# Shaping an antibody interface with FAM98A

The target is family with sequence similarity 98 member A (FAM98A), from a bony vertebrate; the sequence may cover only one domain. Its site is mostly helical, combining an acidic stretch, hydrophobic side chains, lysines and neighbouring loops.

Target: MECDLMETDILESLEDLGYKGPLLEDGALSQAVSAGASSPEFTKLCAWLVSELRVLCKLEENVQATNSPSEAEEFQLEVSGLLGEMNCPYLSLTSGDVTKRLLIQKNCLLLLIKGNISKSST

Starting antibody Fv: VH: QITLKESGPTLVKPTQTLTLTCTFSGFSVSPGGVGVSWIRQPPGKALEWLASIYRKDDKYNNPSLKSRLTVTKDTSKNQVVLTMTNMDPVDTATYYCARPLDFFPSVSGLAVWGQGTLVTVSS VL: DIQMTQSPSSLSTSVGDRVTITCRASQGNLILVAWYQQKPGKAPKLLIYADAYLQSGVASRFSGSGSGTDFTFTISSLQPEDVATYFCQQTGRSPMTFGQGTKLEIK

Predicted complex (target, then binder):
Amino acid sequence: MECDLMETDILESLEDLGYKGPLLEDGALSQAVSAGASSPEFTKLCAWLVSELRVLCKLEENVQATNSPSEAEEFQLEVSGLLGEMNCPYLSLTSGDVTKRLLIQKNCLLLLIKGNISKSST
Amino acid sequence: QITLKESGPTLVKPTQTLTLTCTFSGFSVSPGGVGVSWIRQPPGKALEWLASIYRKDDKYNNPSLKSRLTVTKDTSKNQVVLTMTNMDPVDTATYYCARPLDFFPSVSGLAVWGQGTLVTVSS
Amino acid sequence: DIQMTQSPSSLSTSVGDRVTITCRASQGNLILVAWYQQKPGKAPKLLIYADAYLQSGVASRFSGSGSGTDFTFTISSLQPEDVATYFCQQTGRSPMTFGQGTKLEIK
């Protein structure tokens, strides 16, 4: 019996938002969120989603894609600023060590859920 | 507004097959794209998830009841149908259909519920 | 299957008190939890989804959080209309099991 309804729903939501990138391929999202902020593929997805939200929600904060794992800490600082602007309800994304939050797979999934839910609210 | 209503028999004899229909009313943005779940609740007891049907006709049944349950969808009629075979008095419960609003069926929780229908299984 | 163990099974407390109800998943991280309120003779009402999101039209005194397999539902200041039975539900993986419920009463 298939158990991964959360990732399936995230992928379908991204397609509905017009995402056409490589994380739609089999297993790609799972791999990206396992590495989290250390994955340029994950940070590229986040940057794409934020660019969609900035137009729709008039957000001031931005998040840049990264090219290497060494940029993970700066990426997470940018996300922290964005989440403050967006009134994120997840304490695991808004408290504690900002440089380690998006190295945890569930936190990466919650971030993607927050981004997709925010689009539905607009 | 989206509303749901369960319909079907309220009294069933043991061994019979129960067929319940959930009918959507009001405007619906994507009956084929938003999941519907069947939930039951024996009197005074906990809620039990029975089955779900999501967009692309992905179907999920409670494994403890899997061989007894069939869920189907007719988007042209705004209906979802639950069939449950070999009913027993322990299956006496209020049966609900419920759905999330627009998308993320496994994430959004069940925001819209029918009023429920009590099904009594008795000789 | 993931079992959701909800505690306490019943709770009696005073208007204005902080109420905390917990659910523990038997296994697995990477699940999501929703919380429902149910009054006698009524269908459940969704309060919280995806661990921490407040459903539209729900009072801000209700909140949820989760960490690992432990999930918490809180009413910051109990009101008389909050007398009900509360259920958690795991929604991120099939089967989407419910907790056994917590009956909340006012002293």

Numbering runs sequentially along each chain, not by an antibody scheme. Nothing here is measured in a laboratory: every structure and outcome is computed. Each design modifies the template, meaning the best design so far.

## Heavy-chain Y54D and light-chain R93S

Problem: Heavy-chain Y54 rests against target L5, and light-chain R93 against target C3. What happens with Y54D and R93S together?

Solution: The modelled interface improves, and this becomes the template. D54 has no consistent partner, while S93 grazes target E2 and L5. Heavy-chain R55 and D58 both lose contact with target E12. Easing the D58–E12 repulsion may help, but neither substitution can be credited alone.

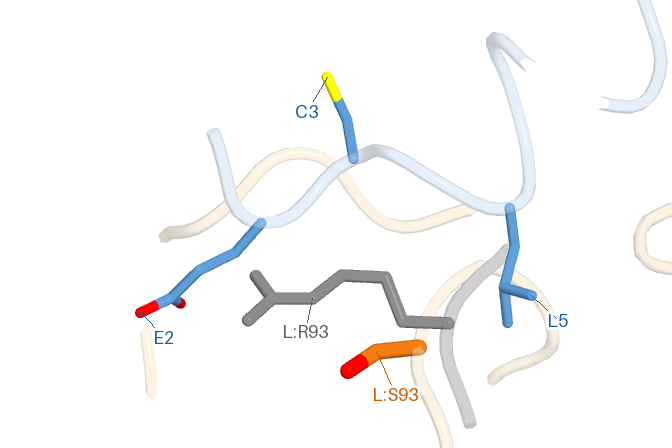
Light-chain R93S near target E2, C3 and L5, with the old side chain gray, the new one orange and target residues blue. The close-ups each come from a single predicted structure, whose polar contacts are dashed; the text goes by what most predictions agree on, which may be fewer bonds.

## Light-chain I31L

Problem: Light-chain I31 hydrogen-bonds through its backbone to target K106. Does I31L matter?

Solution: The design is predicted to bind worse, so I31 stays. The hydrogen bond survives, leaving the decline unexplained by the contacts.

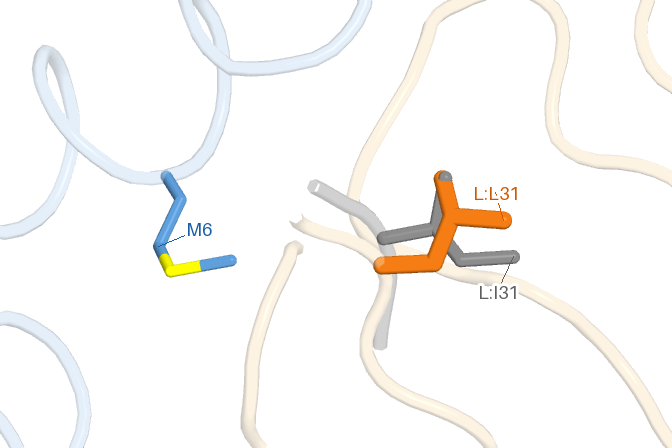
Light-chain I31L beside target M6.

## Light-chain S94A

Problem: Light-chain S94 lies against target L5. What does S94A do?

Solution: Predicted binding is about the same, and the template stands. Alanine only brushes target E2 and L5; the serine hydroxyl appears dispensable.

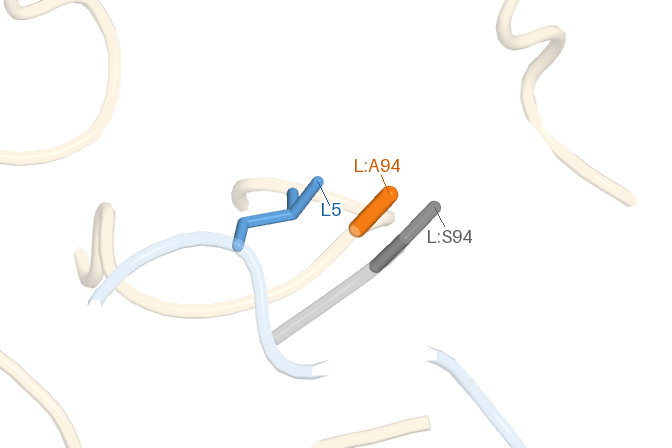
Light-chain S94A beside target L5.

## Heavy-chain F104L

Problem: In the template, heavy-chain F104 in CDR-H3 touches target S13 and N116. How does F104L fare?

Solution: It is predicted to bind more tightly and is carried forward. Leucine meets target D9, I10, S13, I113 and I117. Its branched side chain may fit among these helical isoleucines better than a flat ring.

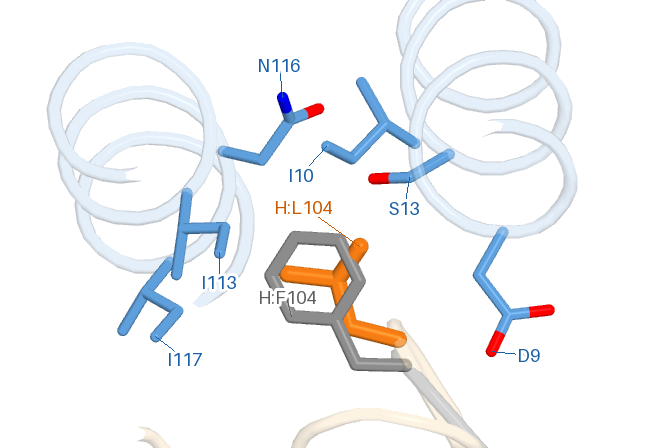
Heavy-chain F104L among target D9, I10, S13, I113, N116 and I117.

## Heavy-chain F103G and light-chain D51Q

Problem: Heavy-chain F103 contacts target I117 and S120, while light-chain D51 forms a salt bridge with target K106. What follows from F103G with D51Q?

Solution: The modelled interface deteriorates sharply, and neither is kept. G103 has no lasting contact, and Q51 merely skims target Y90. Heavy-chain L104 also loses target I10 and I113. Lost hydrophobic packing and lost charge pairing could both contribute.

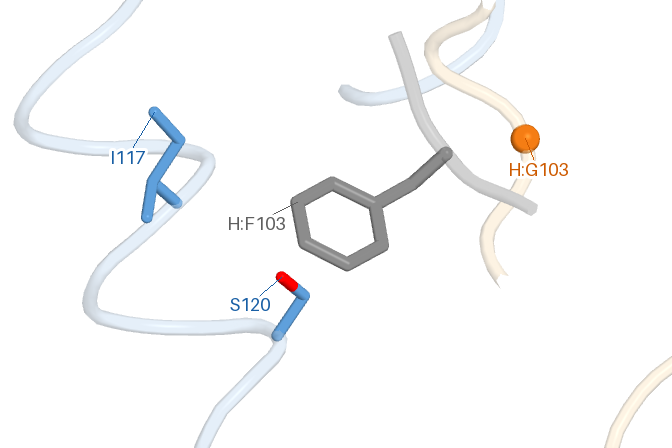
Heavy-chain F103G near target I117 and S120.

## Heavy-chain R55S and light-chain L32V

Problem: Heavy-chain R55 makes a salt bridge with target D16, and light-chain L32 touches target M6. How do R55S and L32V affect the complex?

Solution: This design is predicted to bind far more weakly and is dropped. V32 still reaches M6, but S55 has no stable partner, and heavy-chain S106 loses its hydrogen bond to the target L5 backbone. The missing polar interactions, the shorter valine or both may be responsible.

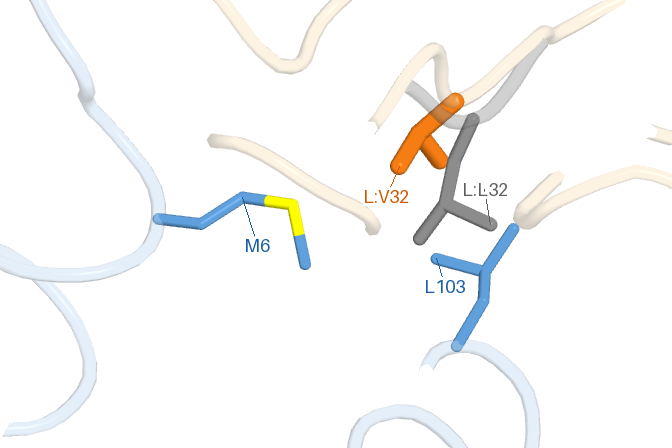
Light-chain L32V near target M6 and L103, with the old binder superimposed on the new pose.

## Heavy-chain F103A and L104F

Problem: Heavy-chain F103 meets target I117 and S120, and its neighbour L104 meets target D9, I10, S13, I113 and I117. What comes of F103A with L104F?

Solution: The pair is predicted to bind far worse, so the template remains. The antibody cannot be placed reliably, leaving its contacts unknown. Restoring phenylalanine reverses an earlier gain, and alanine may be too small at 103.

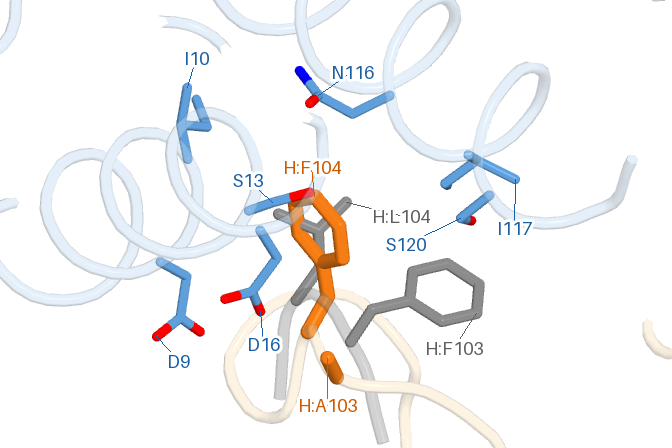
Heavy-chain F103A and L104F with target D9, I10, S13, D16, N116, I117 and S120.

## Light-chain S94L

Problem: Light-chain S94 now only grazes target L5. What is the effect of S94L?

Solution: The modelled interface holds about level, and S94 stays. Leucine does settle against L5, suggesting that extra contact here adds little.

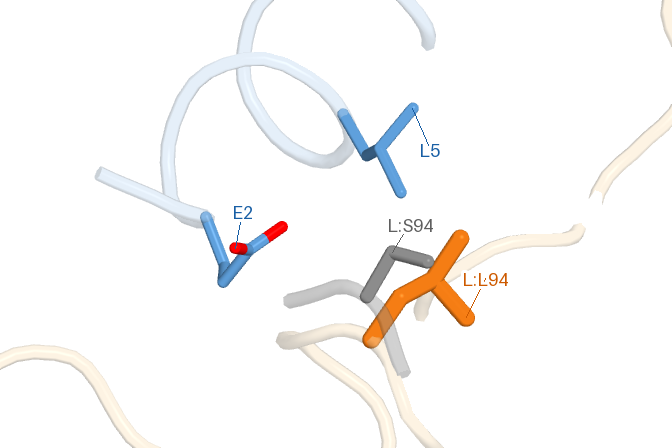
Light-chain S94L near target E2 and L5.

## Light-chain I31D and Y53W

Problem: Light-chain I31 has its backbone bond to target K106, while light-chain Y53 lies against target P89, Y90, K114 and I117. How do I31D and Y53W fare?

Solution: The modelled interface deteriorates greatly, and both are discarded. D31 forms a salt bridge with K106 and touches target L110, but light-chain D51 loses its own bridge to K106. W53 hydrogen-bonds to Y90 and contacts target K114, I117 and S118, giving up P89. Competition for the lysine or the larger ring may disturb the fit.

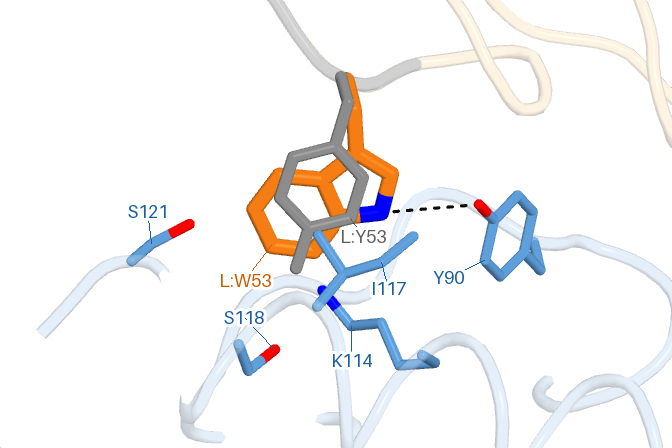
Light-chain Y53W near target Y90, K114, I117, S118 and S121, with the old binder superimposed on the new pose.

## Heavy-chain F103I and light-chain L30I

Problem: Heavy-chain F103 touches target I117 and S120, and light-chain L30 touches target Q105 and K106. What do F103I and L30I bring?

Solution: Together they are predicted to bind better, making a new template. I103 retains only S120, while I30 keeps its partners and adds target C3 and L109. That broader packing may help, although neither substitution is tested alone.

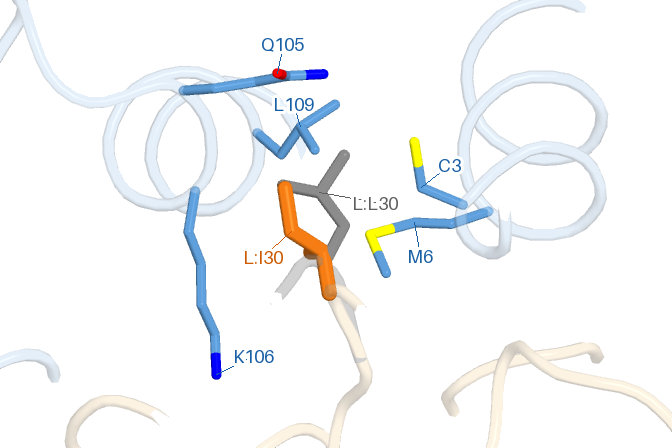
Light-chain L30I among target C3, M6, Q105, K106 and L109.

## Light-chain P95T

Problem: Light-chain P95 in CDR-L3 makes no persistent contact with the target. Does P95T change anything?

Solution: The modelled interface improves, and T95 joins the template. Threonine also lacks a target partner, but light-chain L32 gains target L110. Replacing the rigid proline may let nearby loops settle differently.

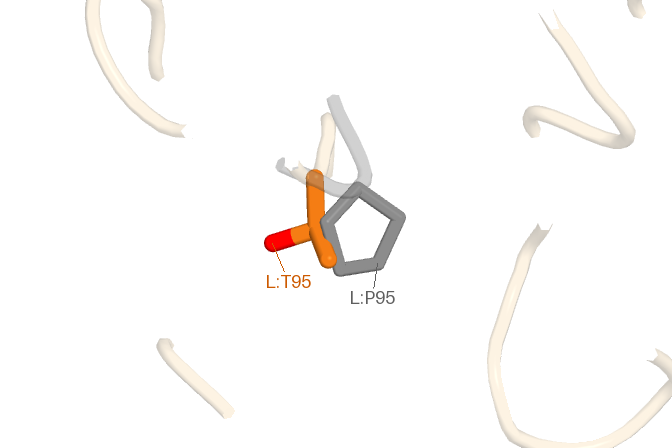
Light-chain P95T, with no target residue close enough to draw.

## Light-chain I30S

Problem: Light-chain I30 in CDR-L1 now contacts target Q105, K106 and L109. What happens with I30S?

Solution: The antibody is predicted to bind more weakly, so I30 is retained. Serine just brushes K106, and light-chain L32 loses target L110. A small polar group probably cannot cover this helix face as isoleucine does.

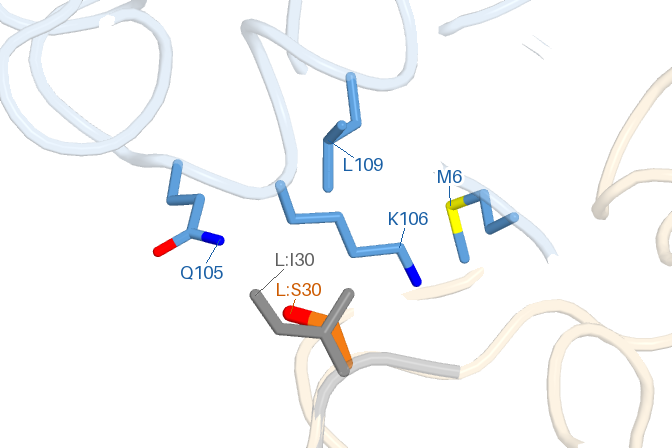
Light-chain I30S near target M6, Q105, K106 and L109.

## Light-chain L32D

Problem: Light-chain L32 sits against target M6 and L110. How does L32D fare?

Solution: It is predicted to bind much worse and is set aside. No trustworthy arrangement of the complex emerges. A likely cause is the cost of burying a charge among hydrophobic side chains.

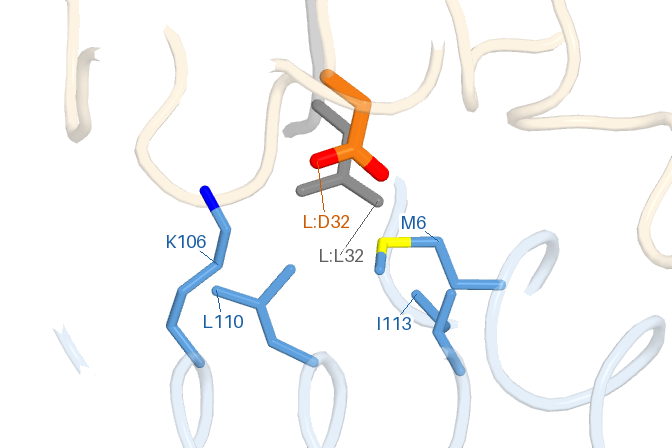
Light-chain L32D with target M6, K106, L110 and I113.

## Heavy-chain P105H

Problem: Heavy-chain P105 in CDR-H3 leans on target D9. What does P105H do?

Solution: The modelled interface deteriorates, and proline stays. Histidine hydrogen-bonds to D9 through its backbone instead of packing there, and light-chain L32 loses target L110. Although heavy-chain L104 and V107 gain contacts, proline's hold on loop shape may matter more.

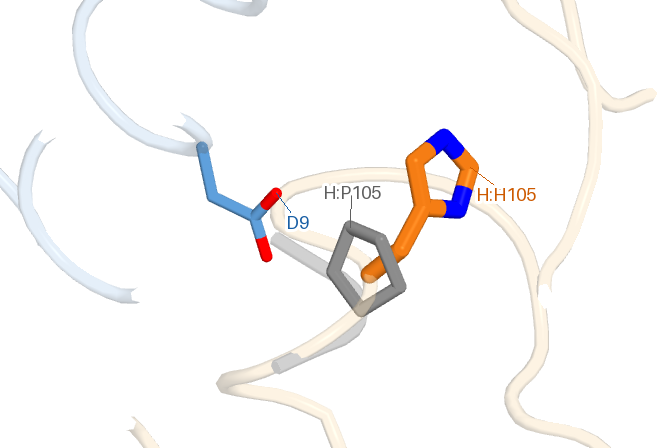
Heavy-chain P105H beside target D9.

## Heavy-chain I103L

Problem: Heavy-chain I103 contacts target S120. What is the effect of I103L?

Solution: Predicted binding is essentially unchanged, and the template keeps I103. Leucine touches target I117 instead. Light-chain N29 gains a hydrogen bond to target E2, while light-chain L32 loses target L110. Either branched side chain seems adequate.

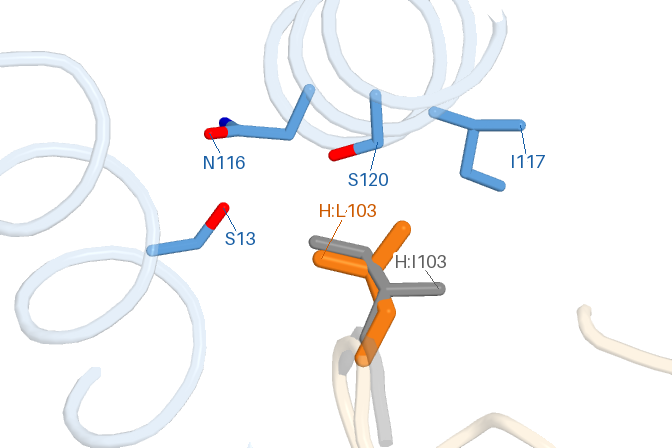
Heavy-chain I103L near target S13, N116, I117 and S120.

## What this target wants from a binder

The best design carries heavy-chain Y54D, F103I and F104L with light-chain L30I, R93S and P95T. It is predicted to bind far better than the start, with a confidently modelled interface.

Final design: VH: QITLKESGPTLVKPTQTLTLTCTFSGFSVSPGGVGVSWIRQPPGKALEWLASIDRKDDKYNNPSLKSRLTVTKDTSKNQVVLTMTNMDPVDTATYYCARPLDILPSVSGLAVWGQGTLVTVSS VL: DIQMTQSPSSLSTSVGDRVTITCRASQGNIILVAWYQQKPGKAPKLLIYADAYLQSGVASRFSGSGSGTDFTFTISSLQPEDVATYFCQQTGSSTMTFGQGTKLEIK

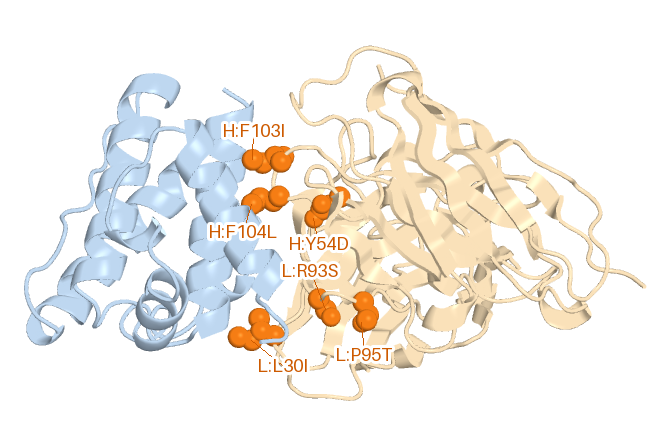
The final complex, with the target pale blue, the binder pale orange and side chains that differ from the start as orange spheres.

On the heavy chain, the predictions favor leucine at 104 against target I10, I113 and I117, flanked by isoleucine or leucine at 103 and proline at 105. Heavy-chain S106 hydrogen-bonds to target L5 and D9, and heavy-chain K56 pairs with target E12, though neither position is varied.

On the light chain, they favor isoleucines at 30 and 31 near target K106, and leucine at 32 against target M6 and L110. They also support keeping D51 for target K106 and Y53 for target P89 and Y90, on evidence from paired substitutions only. Threonine is preferred to proline at light-chain 95, while 94 tolerates serine, alanine or leucine.

The predictions argue against aspartate at light-chain 32, serine at light-chain 30, histidine at heavy-chain 105 and even the conservative light-chain I31L. Very small residues at heavy-chain 103 and the loss of heavy-chain R55 also look risky, although these changes appear only alongside another substitution.